# A nanobody against the helix and strand face of LAMTOR5

The surface this nanobody covers is a largely hydrophobic stretch of helix, a neighbouring β-strand and the loop linking them. It belongs to late endosomal/lysosomal adaptor and MAPK and MTOR activator 5 (LAMTOR5) from Parachela. All structures and binding effects here are computed, with nothing measured.

Target: MEAQLEKNIREVMNQPQVTGAMCIDRKGLCLTAKGNADSSAAGFLSEISKFANQIVSSDGDSPVVALEYSKSQILLKGGESVCTVIYKEKQQK

Starting nanobody: QVQLQESGGGLVQAGGSLRLSCAASGRISSIVADGWFRKAPGKEREFVAAIKRKDNKPYYADSVKGRFAFSRDNAKNTVYLQMNSLKPEDTAVYYCVALDFVSYYGGPPLFSLYWGQGTQVTVSS

A model of the two together, with the target as the first chain:
Amino acid sequence: MEAQLEKNIREVMNQPQVTGAMCIDRKGLCLTAKGNADSSAAGFLSEISKFANQIVSSDGDSPVVALEYSKSQILLKGGESVCTVIYKEKQQK
Amino acid sequence: QVQLQESGGGLVQAGGSLRLSCAASGRISSIVADGWFRKAPGKEREFVAAIKRKDNKPYYADSVKGRFAFSRDNAKNTVYLQMNSLKPEDTAVYYCVALDFVSYYGGPPLFSLYWGQGTQVTVSS
């Protein structure tokens, strides 16, 4: 059961500035999407996550990759079986 | 902030060769890896090749392995993709990418991904 993954998506959607979230499997298939997450980009985002994990992953630490846009960003965190994707608005802290 | 500029694309007949270049500028000292992705008509962007700066070991997608060679010129802050034995299926816009280390602060390591503008490669039969 991937209860931790579903819990993480729920918790992320409750955070400020988060506008969407998505989970993607190893084949690039969207498992769940919430908010303004664009499931049609799942394959592309999966490829980025795989690239980052292969290059910069270290023991026990999966990297977070940011795709930066003028008013928003997309955060990717890969895992063994799923990639978690978070859509955020950029705001002053 | 990292700027990437691709060059070397063009029209070539099947079986031919092209060499793509990607020059990096800006705040490039924290880049840990360079890579190439491509977007073919009707397909999502896909991984082509990457190189990790620390060990200079290249990685290739299965579809290009043995035909493409990725290299880096550290002195010029430039990476190259030598594309040999080109096929019509290699027709795509090729994008250079750089993976830039940002922070460990407060959690897992954070990286930013930068993209170039893309360069068109067309392989005619």

Numbering is sequential along each chain, without an antibody scheme. Each step mutates the incumbent, meaning the best binder design so far, and is compared with it.

## CDR3 and the target strand

The first step combines P108S, L110H and L113F. Binder Pro108 touches target Val64 and Lys77, Leu110 touches target Val64, and Leu113 rests on target Ile48 and Leu67. Predicted binding is far better than the start's, so all three carry forward. Ser108 hydrogen-bonds to the backbone of target Ser62, His110 stays on Val64, and Phe113 additionally reaches target Phe51. The ring plausibly fills this hydrophobic patch more completely, though the mutations share the credit.

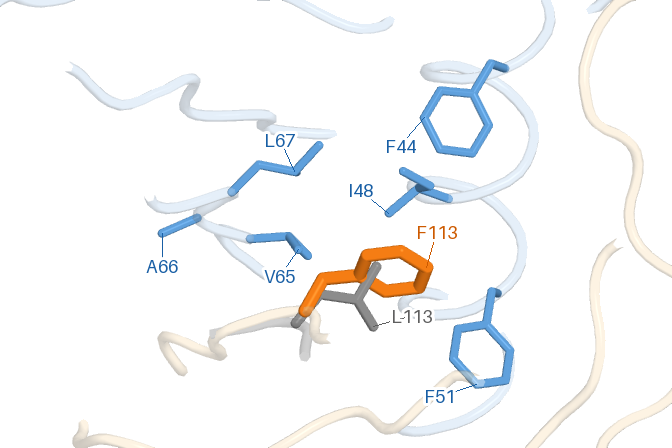
L113F beside target Ile48, Phe51 and Leu67, with the old side chain gray, the new one orange and the target blue. Each close-up shows one of several predicted models, with close polar atoms joined by dashes; the text goes by what most predictions agree on, which may be fewer bonds.

Next come F101G, at a position without steady target contact, and F113L, which removes that ring. Of the two designs, the incumbent is predicted to bind far better. Leu113 keeps target Phe51 but loses Ile48 and Leu67. Thinner packing may contribute, as may a floppier CDR3 with glycine.

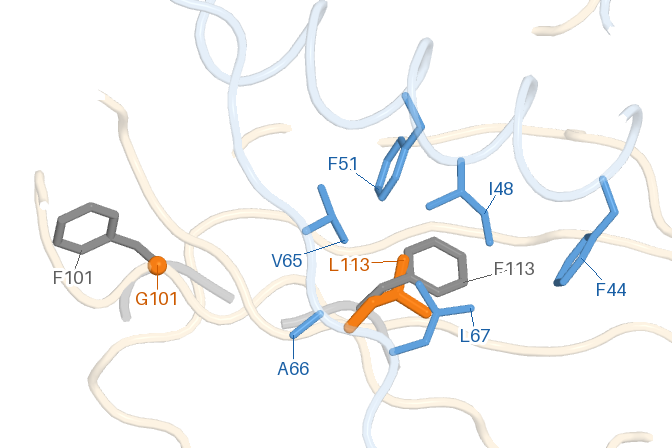
F113L and F101G, with target Ile48, Phe51 and Leu67.

L99V, S108G and F113M change the same ring, the serine bonded to target Ser62, and a leucine lying on target Phe51, Ala52 and Ile55. For binding, the set is predicted to be detrimental. Met113 retains the ring's partners and adds target Val65, but Val99 no longer reaches Ala52 and Gly108 loses the hydrogen bond. Those losses may outweigh the extra contact.

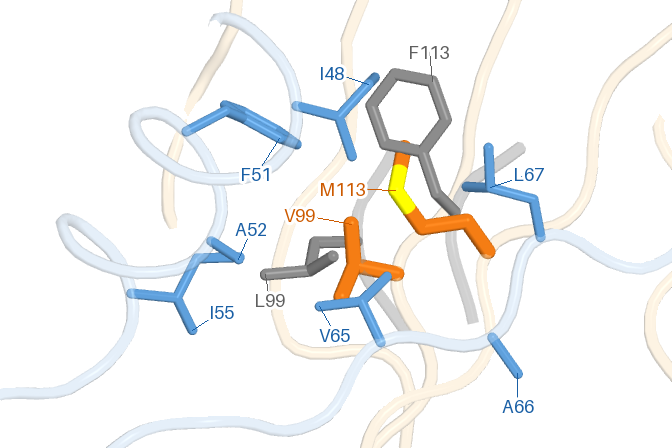
F113M and L99V near target Phe51, Ala52 and Leu67.

S108G, P109T and H110Q rewrite the segment where binder Ser108 bonds to target Ser62, Pro109 touches target Val56 and Pro63, and His110 covers target Val64. The variant comes out worse in the prediction. Backbone pairing with Val64 survives, but these side-chain contacts fade, suggesting that strand pairing needs support from side chains.

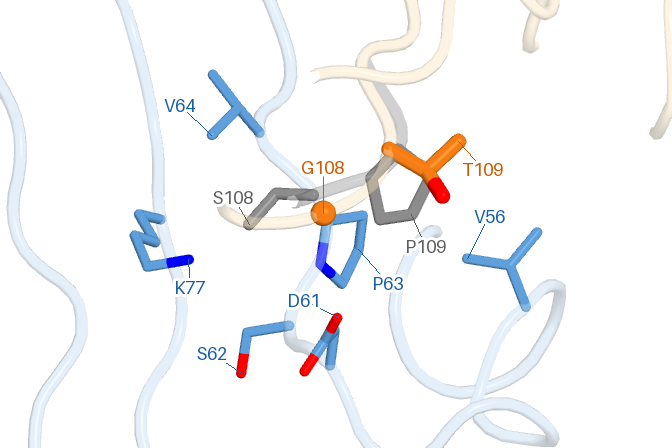
P109T and S108G near target Val56, Ser62 and Pro63.

Y59L and F111I each remove an aromatic: binder Tyr59 packs against and hydrogen-bonds to target Gln54, while Phe111 sits on target Val56 and Pro63. The incumbent is the better predicted binder. Leu59 only grazes Gln54, and Ile111 trades Pro63 for Val65. Either the lost polar contact or isoleucine's branched shape could be responsible.

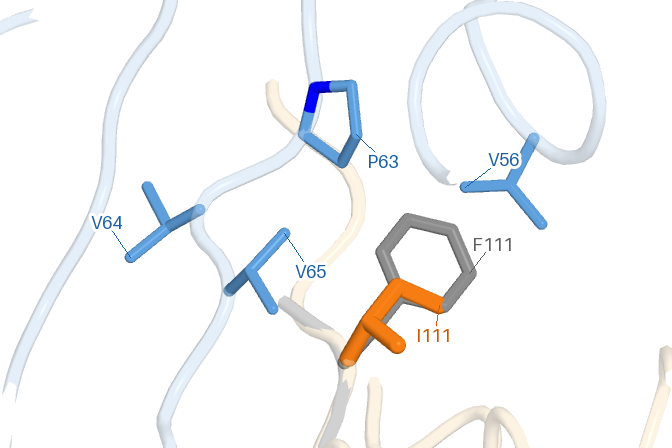
F111I among target Val56, Pro63 and Val65.

P109G and F113L replace the proline on target Val56 and Pro63 and the ring on target Ile48, Phe51 and Leu67. The predicted effect is strongly detrimental. No reliable complex emerges, so contacts cannot explain it, although swapping a rigid proline for glycine might loosen the paired segment.

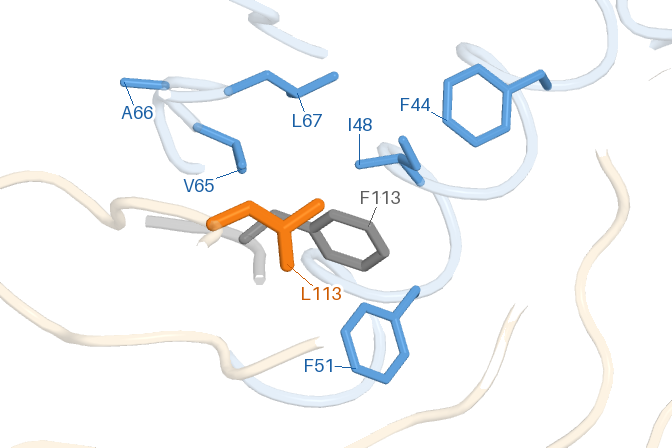
F113L with target Ile48, Phe51 and Leu67.

## The helix end and the adjoining loop

K52R, P109R and F113L alter those same two positions, plus a binder lysine resting on target Ile55. Predicted binding is about equivalent, and the incumbent stays. Arg52 bonds to the backbone of Ile55. Arg109 bonds to the backbone of target Val56 and forms a salt bridge with target Asp61, while Leu113 loses Phe51 and Leu67. Polar gains may be cancelling a packing loss.

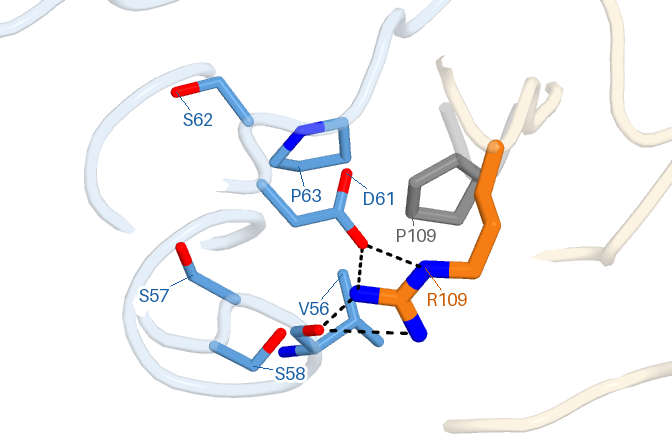
P109R beside target Val56 and Asp61.

K52R appears again with Y104E and F111W. Binder Lys52 touches target Ile55, Tyr104 skims target Asp61, and Phe111 covers target Val56 and Pro63. The incumbent is expected to bind far better than this variant. Arg52 again bonds to Ile55 and Trp111 keeps the same partners, but Glu104 puts negative charge close to Asp61. Repulsion is a plausible cause, and tryptophan's bulk is another.

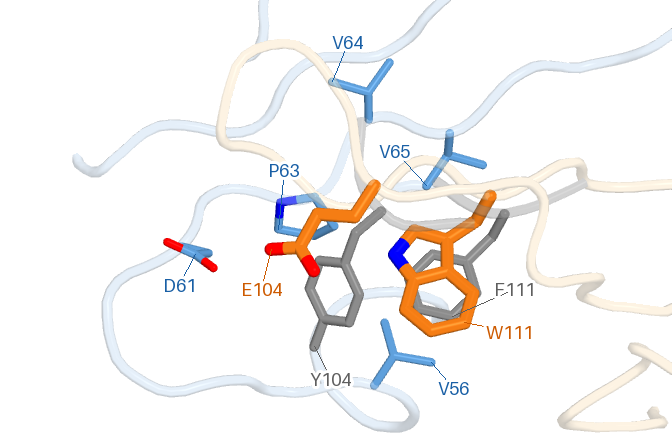
F111W and Y104E near target Val56, Asp61 and Pro63.

D34I, Y104N and F111L change two binder residues that merely brush target Phe51 and Asp61, respectively, and the ring on Val56 and Pro63. The combination is predicted to be neutral and is not kept. Ile34 and Asn104 make no lasting contact, while Leu111 preserves the ring's contacts. Position 111 apparently need not be aromatic.

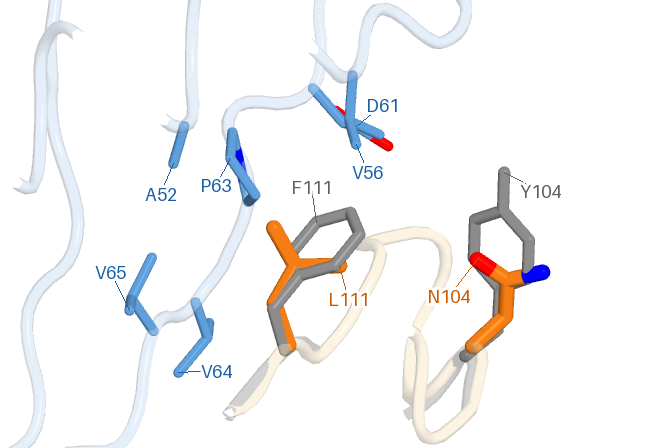
F111L and Y104N near target Val56, Asp61 and Pro63.

Then come A50L, L99V and S112D. Binder Ala50 touches target Phe51, Leu99 spans target Phe51, Ala52 and Ile55, and Ser112 lies loosely by target Ala66 and Glu68. Computed binding is worse than the incumbent's. Leu50 adds target Gln54, but Val99 again misses Ala52 and Asp112 sits near the like-charged Glu68. Shorter reach and repulsion could both matter.

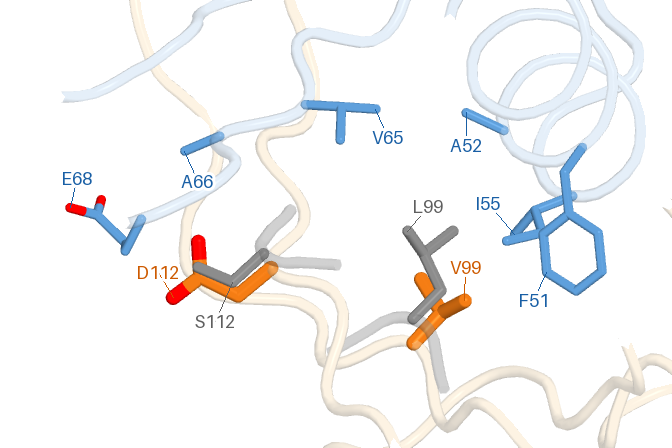
L99V and S112D with target Phe51, Ala52, Ile55 and Glu68.

A33G, K52R and P109R replace an alanine on target Phe51 and Ile55, the lysine on Ile55, and the proline on Val56 and Pro63. The variant is the better predicted binder and becomes the incumbent. Gly33 hardly touches the target, Arg52 stays on Ile55, and Arg109 again engages Asp61 and the Val56 backbone. Binder Phe37 and Phe47 also settle onto Phe51. The arginines may pay off here because Phe113 is retained, although Gly33 could contribute too.

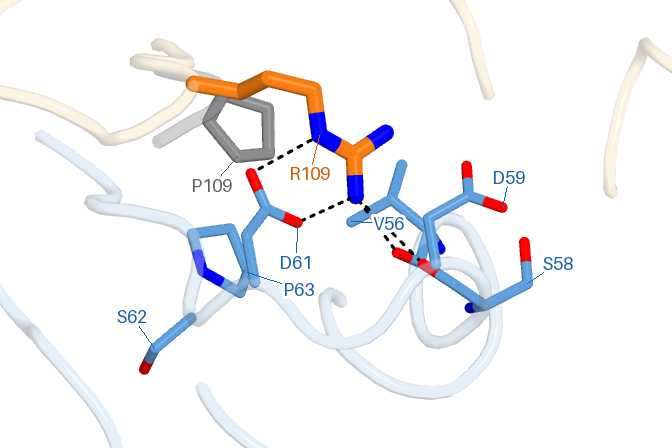
P109R with target Val56, Asp59 and Asp61.

L99I, S108A and R109M follow. Binder Leu99 now touches target Ala52, Ile55 and Val65, Ser108 bonds to target Lys77, and Arg109 holds Val56 and Asp61. For binding, the set is predicted to be highly detrimental. Ile99 keeps its packing and adds target Phe51, whereas Ala108 and Met109 lose the side-chain hydrogen bonds and the salt bridge. Those polar losses are the likelier explanation.

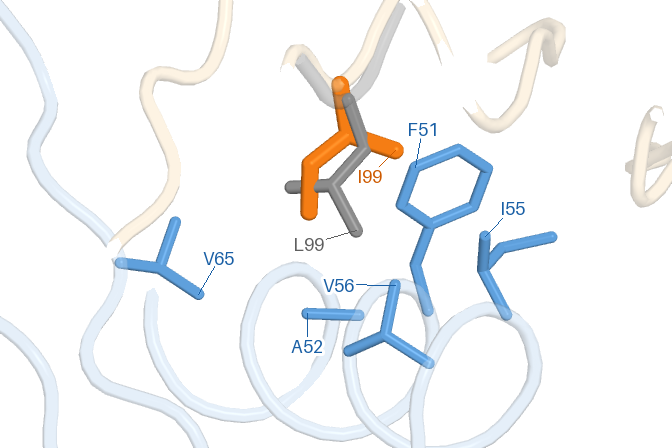
L99I among target Phe51, Ala52, Ile55 and Val65.

## The hydrophobic patch and its surroundings

R53V and F101S, both at positions without steady target contact, accompany F113L at the patch formed by target Ile48, Phe51 and Leu67. The prediction puts the variant below the incumbent. This time Leu113 keeps all these partners, but binder Arg109 loses its salt bridge to target Asp61. The cause may be indirect, and the local contacts do not settle it.

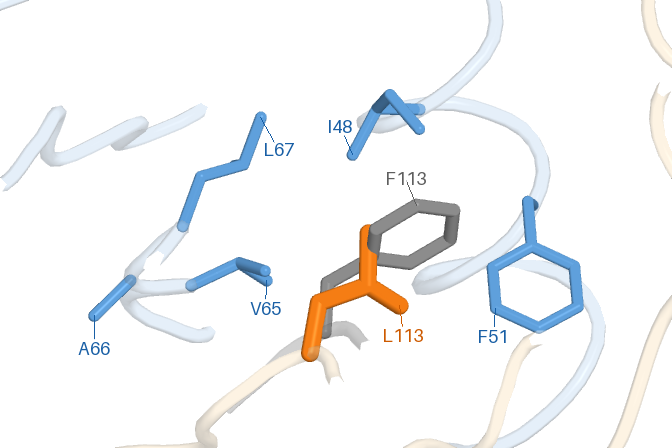
F113L against target Ile48, Phe51 and Leu67.

V32A, V97I and F113E change a valine on target Ile55, a valine on target Phe51, and the ring in that patch. Of the two designs, the incumbent is expected to bind better. Ile97 stays on Phe51, but Ala32 scarcely reaches Ile55. Glu113 retains only target Leu67 and loses the backbone bond to Ala66, probably because a carboxylate is poorly suited to such greasy surroundings.

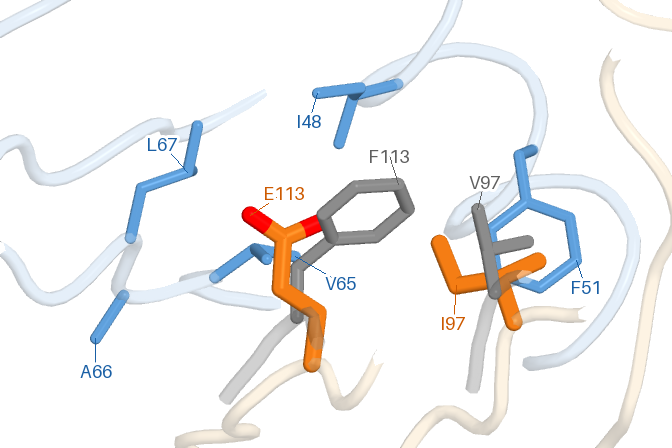
F113E and V97I near target Ile48, Phe51 and Leu67.

R109V and F111P replace the arginine bridging to target Asp61 and the phenylalanine whose backbone pairs with target Val64 and Ala66. The predicted effect is severely detrimental. There is no trustworthy pose to inspect, but valine cannot form a salt bridge, and proline lacks the backbone NH used in strand pairing.

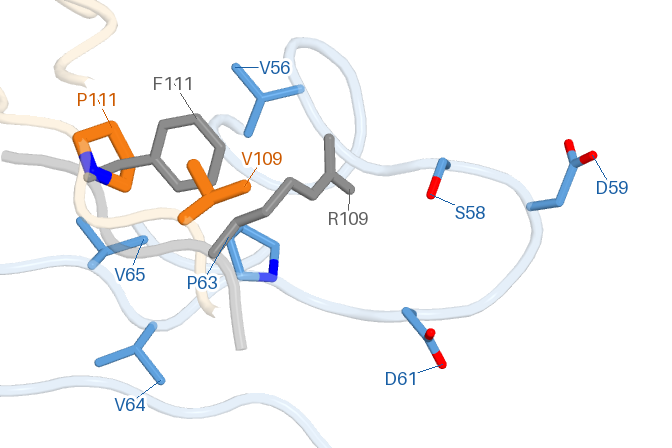
F111P and R109V with target Val56, Asp61 and Val64.

## The rim and the paired segment

Y59W and S112G change a tyrosine lying on target Gln54 and a serine just grazing target Ala66 and Glu68. Predicted binding improves, and both mutations carry forward. Trp59 still lies on Gln54, and Gly112 only brushes Ala66. A broader ring or a more accommodating backbone might help, but no new contact accounts for the gain.

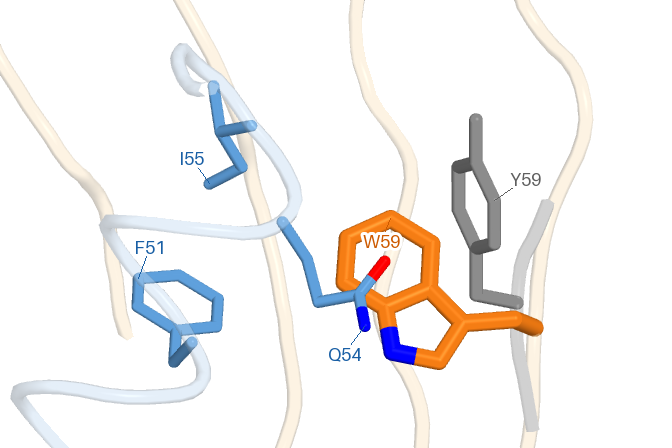
Y59W beside target Phe51, Gln54 and Ile55.

W59Y, F111L and F113A shrink the rings on target Gln54, on Val56 and Pro63, and on Ile48, Phe51 and Leu67, respectively. The incumbent is the stronger predicted binder. Tyr59 and Leu111 keep their partners, while Ala113 has only its backbone bond to target Ala66. Since Leu111 is tolerated in an earlier combination, the vacated patch and the reversal at 59 are the likelier costs.

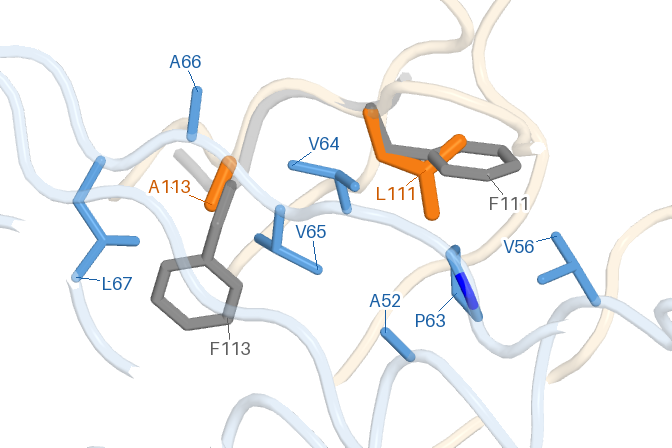
F111L and F113A with target Val56, Pro63 and Leu67.

In V32I, G33F and R109M, the outgoing valine touches target Ile55 and the glycine barely does. The arginine bonds to the Val56 backbone and bridges to target Asp59 and Asp61. For binding, the trio is predicted to be strongly detrimental. The nanobody adopts a different pose, with Ile32 on target Phe51, Phe33 on target Phe44, Glu47 and Ile48, and Met109 on a hydrophobic site including Val56 and Pro63. Added bulk in CDR1 and the missing charge may together displace it.

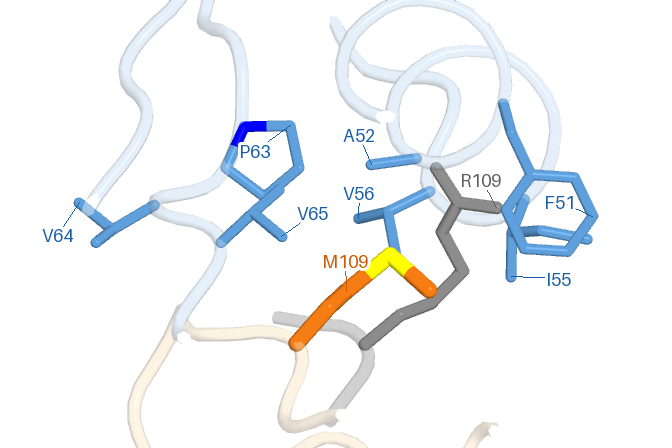
R109M near target Ile55, Val56 and Pro63, with the old binder overlaid on the new pose.

## The whole interface

The best design carries A33G, K52R, Y59W, P108S, P109R, L110H, S112G and L113F. It is predicted to bind far better than the start, with a confidently modelled interface.

Final nanobody: QVQLQESGGGLVQAGGSLRLSCAASGRISSIVGDGWFRKAPGKEREFVAAIRRKDNKPWYADSVKGRFAFSRDNAKNTVYLQMNSLKPEDTAVYYCVALDFVSYYGGSRHFGFYWGQGTQVTVSS

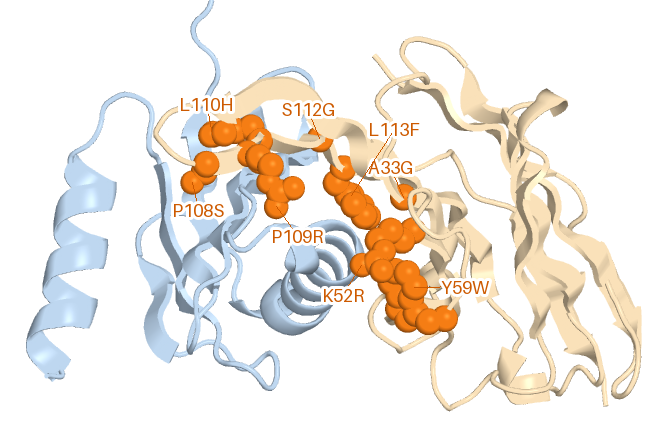
The final complex, with the target pale blue, the binder pale orange and side chains that differ from the start as orange spheres.

The predictions favor a CDR3 that pairs its backbone with target Val64 and Ala66 through binder positions 109, 111 and 113. They favor phenylalanine at 113 against target Ile48, Phe51 and Leu67, and phenylalanine or possibly leucine at 111 over Val56 and Pro63. At 109 they favor arginine, whose charge suits target Asp59 and Asp61, with serine at 108 for hydrogen bonding.

Along the target helix, the preferred design places Leu99 on Ala52 and Ile55, Val32 and Arg52 on Ile55, and Trp59 on Gln54. Binder framework residues Phe37 and Phe47 cover target Phe51.

Because mutations arrive in groups, the warnings are inferences. The predictions disfavor acidic side chains near target Asp61 or Glu68, small or charged residues at binder 113, proline at 111, valine at 99, bulk at 33, and giving up the arginine at 109.